The target is a DUF3617 family protein from unclassified Hyphomicrobium.

Target sequence: MIAACVVNAMIGFAALPAQAADFAGTWAADLAQCKTGQDSQDAPLVLTAKGYDQHEAHCTFDGLKSSGAGEWSGKAACSIEGDQQSIDVTLTVSGDTLTLTEDGAARDLLRCP

Starting binder sequence: MVVFMFRTAERIERLLDEYERSGKNKEERRRIIAALDLRAFRLQIAMAKVDPKENAELIRYVREILARVRAVLNQ

The two are predicted to dock like this:
Amino acid sequence: MIAACVVNAMIGFAALPAQAADFAGTWAADLAQCKTGQDSQDAPLVLTAKGYDQHEAHCTFDGLKSSGAGEWSGKAACSIEGDQQSIDVTLTVSGDTLTLTEDGAARDLLRCP
Amino acid sequence: MVVFMFRTAERIERLLDEYERSGKNKEERRRIIAALDLRAFRLQIAMAKVDPKENAELIRYVREILARVRAVLNQ
């Protein structure tokens, strides 16, 4: 019978998903921190898909979910200077700025080159 | 949380002492300021999570410590 015309060329629906800006990388409050080793108290934040490390703070994400346009949120299990904490995390990337929100308090970090 | 607040305040006190001993070493001062800023941020979050009536003395101490950090950060 009739070939499905096709015009289900829903290529528009296959439009690229809003690729969140890649949040993985090294981030710092001051770019002078970017080359500082993790053993120093002014170490930068090293962020991956699985969590982040900054000096003696080590956090592992428990299910980040994208909430649109450069924003992810979820829980993180952290060891912060030896103290175990579960925190609410939001990552927001806009250009070369990461806003890391931890339990409702935000800090802005710059992308390291 | 209470133990974390005491530990963090103590680390901030050590950093404040290092800052005073750093003299005019700009690089060392910058490193200490970055370390103070991060720990003060975390200490403020922790302070908001404890019952103020049960922890009045700790909160008073933490507020004093945070004020000393702000004085350094505003120099």

Every structure and every effect on binding described here comes from computational prediction, not from measurement.

## Candidate 1: R42D

The starting minibinder is the first reference. Its R42, in helix 2, rests against target I80 and lies near the like charge of target R107. Relative to the reference, R42D is predicted to reduce binding sharply. No reliable binding pose emerges. Although aspartate removes the charge repulsion, it is probably too short and polar to cover I80.

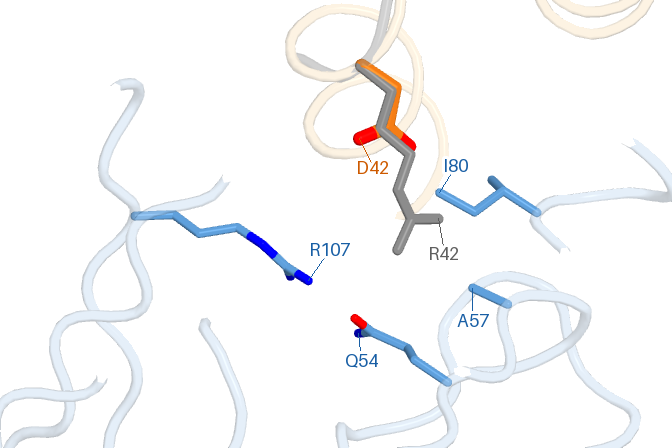
R42D laid onto the earlier design's pose near target Q54, A57, I80 and R107, with the old side chain gray, the new one orange and target residues blue. These views use one predicted model apiece and draw its polar contacts as dashes; the description keeps to bonds found in a majority of the models.

## Candidate 2: R39Q

Binder R39, also in helix 2, hydrogen-bonds to the backbone of target Q41 and forms a salt bridge with target E81. With R39Q, predicted affinity falls steeply, and the binder cannot be placed with confidence. Glutamine can donate hydrogen bonds, but it is shorter and uncharged, so it probably cannot link these two sites.

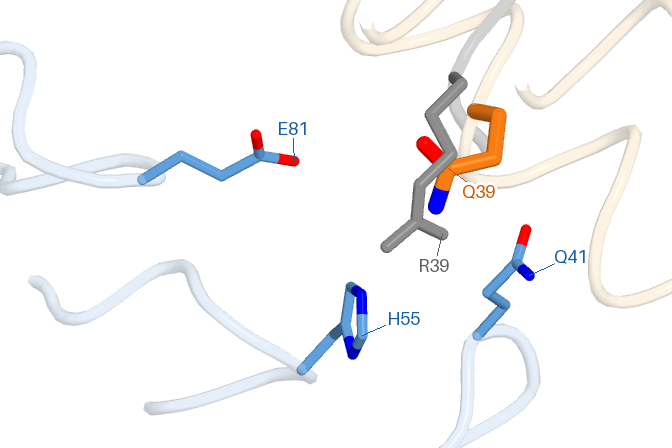
R39Q with target Q41, H55 and E81.

## Candidate 3: R39I

R39I puts a branched hydrocarbon in place of the arginine that joins target Q41 and E81. This is likely a major setback for binding. Again the pose is uncertain. An isoleucine side chain offers neither hydrogen bonds nor charge, which plausibly makes it a poor partner for this polar patch.

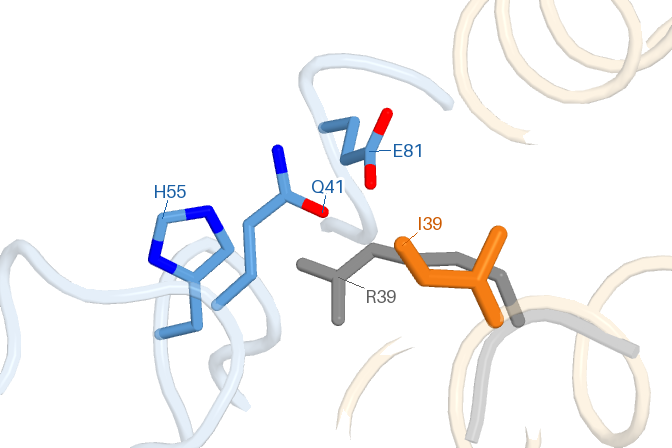
R39I with target Q41, H55 and E81.

## Candidate 4: F4Y

Binder F4, in helix 1, lies against target I80 and D83, and F4Y adds a hydroxyl to its ring. On this prediction, the change would make binding stronger, and the candidate becomes the reference.

Y4 touches the same two residues, while binder R39 gains a hydrogen bond to target H55. Tyrosine may suit a site that is partly greasy and partly polar, keeping a large ring for I80 and adding a polar tip. No hydrogen bond from that tip appears, however, so the contacts explain the gain only in part.

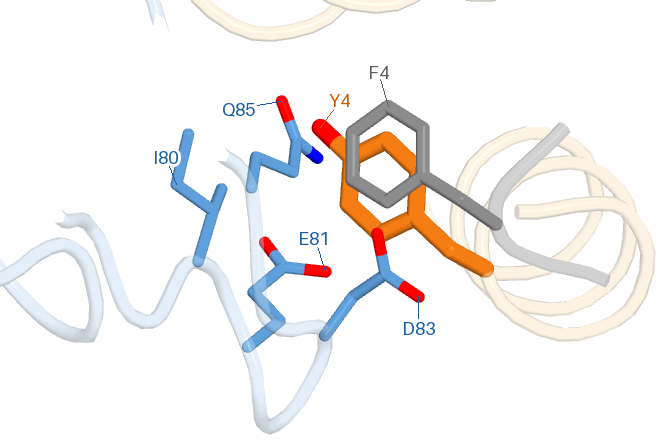
F4Y with target I80, E81, D83 and Q85.

## Candidate 5: K49P

Binder K49, in helix 2, leans on target D103 and makes a salt bridge with it. The model suggests that K49P leaves affinity far lower than before. No dependable pose is found. Proline removes the charge and also lacks the backbone NH that a helix uses for hydrogen bonding, so either a lost salt bridge or a distorted helix could be responsible.

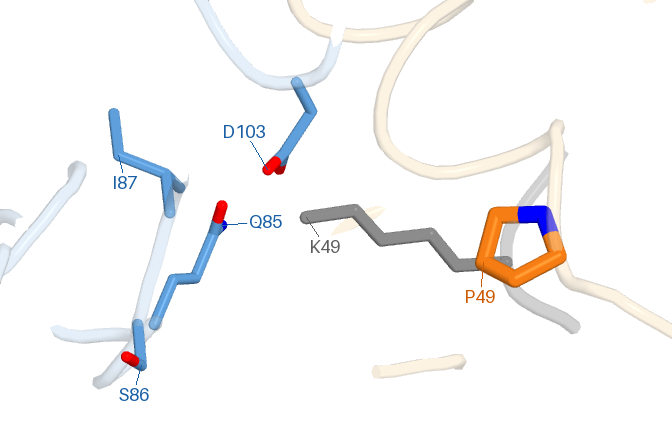
K49P laid onto the earlier design's pose near target Q85, S86, I87 and D103.

## Candidate 6: R42P

R42P replaces the binder arginine that covers target I80 beside R107. Swapping in proline is expected to leave a much weaker binder. The prediction settles on no clear pose. Proline has little reach toward I80, and here it probably disturbs the middle of the helix that carries most of the interface.

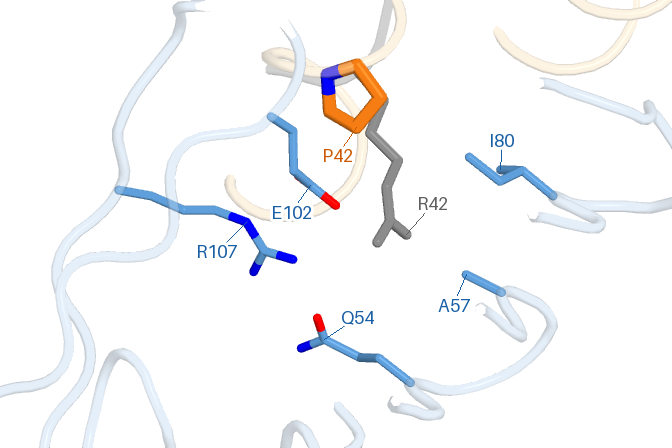
R42P laid onto the earlier design's pose near target Q54, A57, I80, E102 and R107.

## Candidate 7: R42Y

R42Y exchanges the same arginine, next to target I80 and R107, for an aromatic residue. Its predicted effect is to reduce binding relative to the reference.

Y42 contacts target A57, I80 and E102 and hydrogen-bonds to E102 and R107. Binder F41 and I45 also reach E102, and binder A34 shifts from target Q33 to D42. However, binder R39 loses its hold on target Q41, including the backbone hydrogen bond. Tyrosine seems long enough to fill the site, but may shift the helix at a cost that its new contacts do not repay.

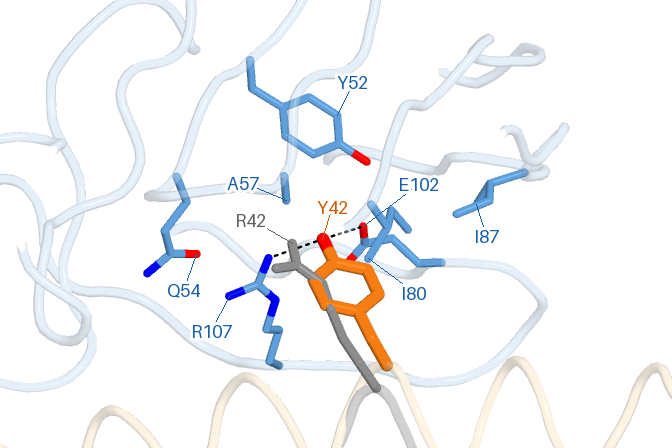
R42Y with target Y52, Q54, A57, I80, I87, E102 and R107.

## Candidate 8: A35L

Binder A35, in helix 2, sits against target Q41. When it is enlarged by A35L, computed affinity drops heavily, and no trustworthy pose remains. The helix probably approaches the target's loop so closely here that a methyl group fits and a leucine does not.

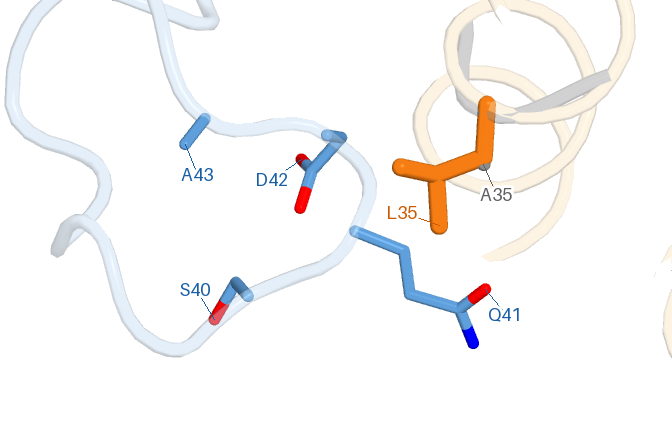
A35L laid onto the earlier design's pose near target S40, Q41, D42 and A43.

## Candidate 9: R39F

In the reference, binder R39 touches target Q41, hydrogen-bonds to its backbone and to H55, and pairs with E81. R39F is likely a setback for binding.

F39 lies against Q41 and H55 but makes none of those polar bonds. Binder R42 moves away from target R107 and bonds to the backbones of target Q54 and H55, and binder A34 meets target D42. Meanwhile, binder R11 loses its salt bridge to target E56, and binder I45 leaves target A105. A broad, flat ring may preserve some of arginine's packing, which would explain why it fares less badly than glutamine or isoleucine.

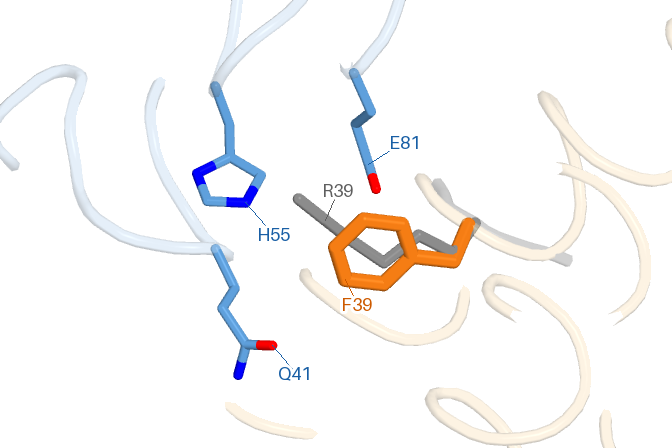
R39F with target Q41, H55 and E81.

## Candidate 10: R31N

Binder R31, early in helix 2, rests on target D42 and forms a salt bridge with it. On this prediction, R31N would make binding much weaker.

N31 still touches D42, but the salt bridge is gone. Binder R11 and A34 gain contact with target E81 and D42, respectively, while binder M1 leaves target Q85, A34 leaves target Q33, and R39 loses its bond to the Q41 backbone. The charge pair probably anchors this end of the helix in a way that touch alone cannot.

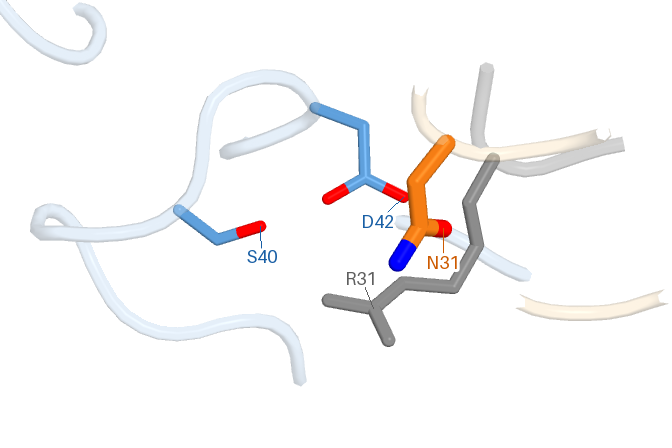
R31N with target S40 and D42.

## Candidate 11: Y4H

Y4H puts a smaller, more polar ring where the reference's tyrosine meets target I80 and D83. The model suggests that this leaves affinity far below that of the reference.

H4 keeps both neighbors and adds target E81, and binder K49 gains a hydrogen bond to target Q85. Binder R39 still hydrogen-bonds to target Q41, but loses its packing and backbone bond there, and binder R30 leaves target A32. Since phenylalanine and tyrosine both do better, the site probably needs a larger, more hydrophobic ring against I80.

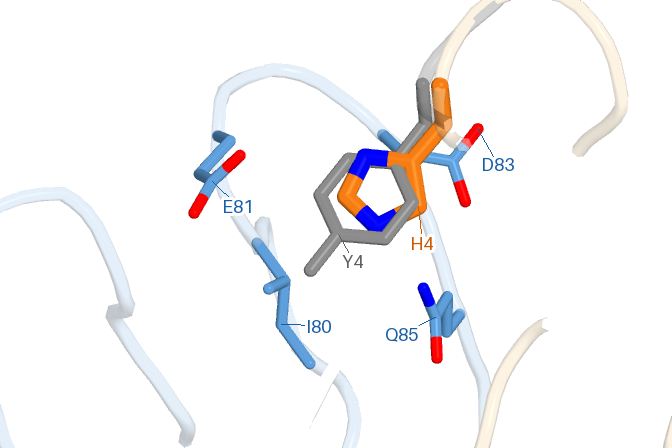
Y4H with target I80, E81, D83 and Q85.

## Candidate 12: A35N

A35N brings a polar amide to the binder alanine that sits against target Q41. Swapping it in is expected to weaken the binder greatly. The complex has no convincing pose. Polar asparagine fares as poorly as greasy leucine, which suggests that size is the main constraint.

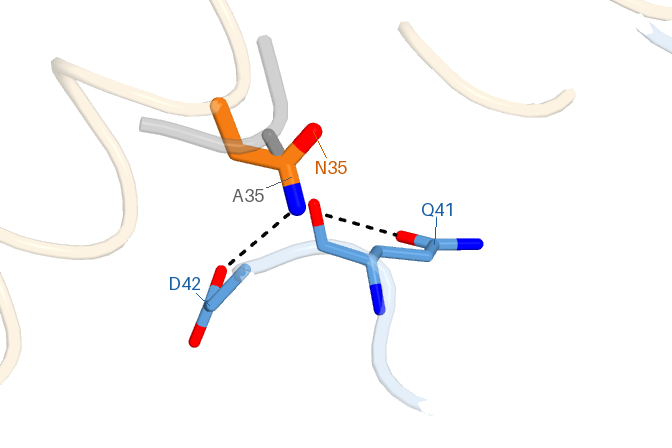
A35N with target Q41 and D42.

## Candidate 13: R42I

R42I offers a purely hydrophobic side chain in place of the binder arginine beside target I80 and R107. What it does to predicted binding is cut it severely. No pose is well supported. Hydrophobicity alone appears insufficient: only arginine and tyrosine, both long with polar tips, hold a pose among the residues tried here.

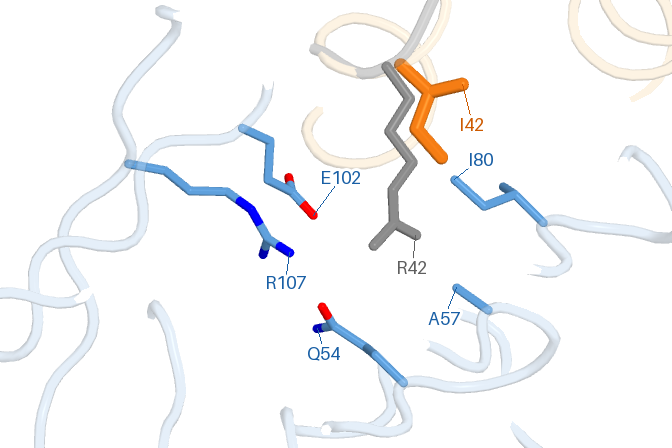
R42I laid onto the earlier design's pose near target Q54, A57, I80, E102 and R107.

## Candidate 14: L36A

Binder L36 lies in helix 2 and has no consistent contact with the target. With L36A, predicted affinity rises, and this candidate becomes the reference, keeping Y4.

A36 makes no lasting contact either, so the contacts do not explain the gain. Alanine favors helices, and a smaller side chain might let this stretch settle differently, but that is conjecture.

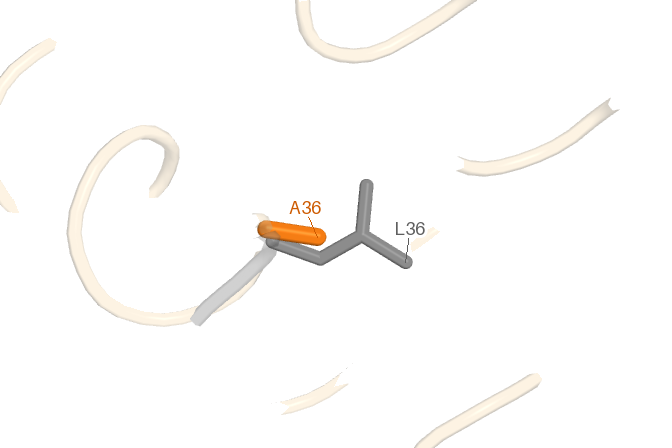
L36A, with no target residue close enough to be drawn.

## Candidate 15: R31K

In the current reference, binder R31 hydrogen-bonds to target S40 as well as touching and pairing with target D42. R31K is likely a wash for binding, and the reference keeps its arginine.

K31 retains the contact and salt bridge with D42 but drops the bond to S40. Set beside the asparagine result, this suggests that a long, positive side chain is what matters and that the S40 bond is dispensable.

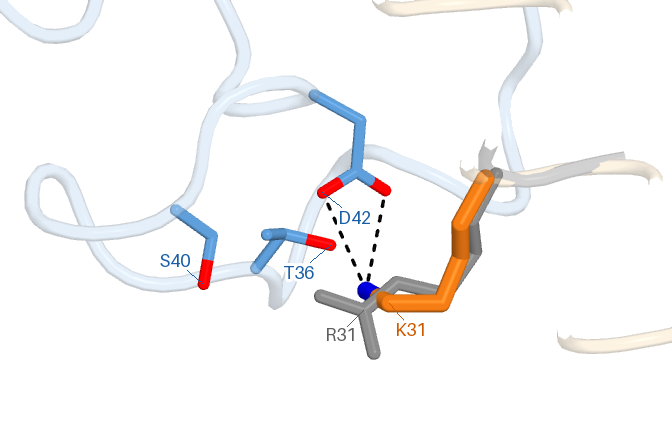
R31K with target T36, S40 and D42.

## Candidate 16: R31E

R31E reverses the charge of the binder residue that engages target S40 and D42. On this prediction, it would make binding far weaker.

E31 still touches D42, now negative against negative. Binder L38 gains contact with target R107, and binder R42 forms a salt bridge with target E102. Binder R39 trades its bond to the Q41 backbone for another hydrogen bond to that residue. These rearrangements apparently cannot offset turning an attraction into a repulsion.

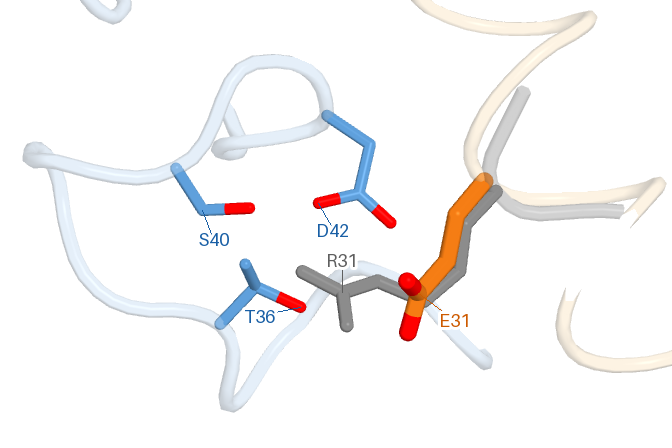
R31E with target T36, S40 and D42.

## The resulting design

The best design overall carries F4Y/L36A. It is predicted to bind far better than the starting design, with a confidently modelled interface.

Final binder sequence: MVVYMFRTAERIERLLDEYERSGKNKEERRRIIAAADLRAFRLQIAMAKVDPKENAELIRYVREILARVRAVLNQ

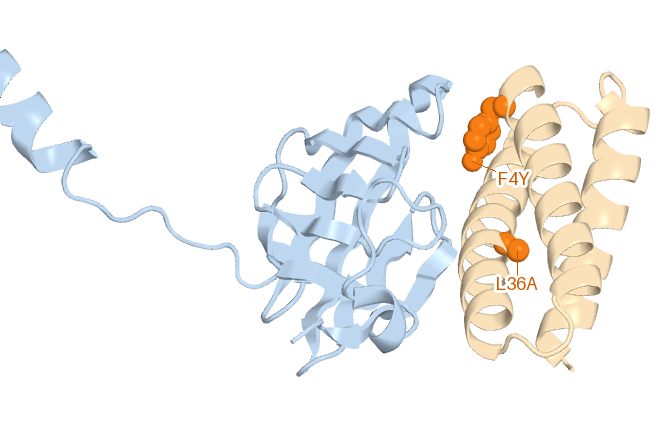
The final complex, with the target pale blue, the binder pale orange and the changed side chains, Y4 and A36, as orange spheres.

## What the predictions favor

Helix 2 carries most of the interface. The predictions favor a positive residue at binder position 31, arginine or lysine, for target D42, and a small alanine at 35 against target Q41. Arginine is preferred at 39, linking the Q41 backbone to target E81, and at 42, covering target I80 despite the nearby R107. In helix 1, position 4 does best with tyrosine against target I80 and D83. Away from the contacts, alanine is favored over leucine at 36.

Binder K49 pairs with target D103, though only proline was tried in its place. Binder M1, R11, R30, L38, F41 and I45 also meet the target, but their preferences are untested.

The predictions argue against proline in helix 2, bulk at 35, a neutral or acidic residue at 31, histidine at 4, and giving up the arginines at 39 and 42. Several weaker candidates gain contacts while losing the bond from binder R39 to the target's Q41 backbone, so new contacts are best weighed against the ones they displace.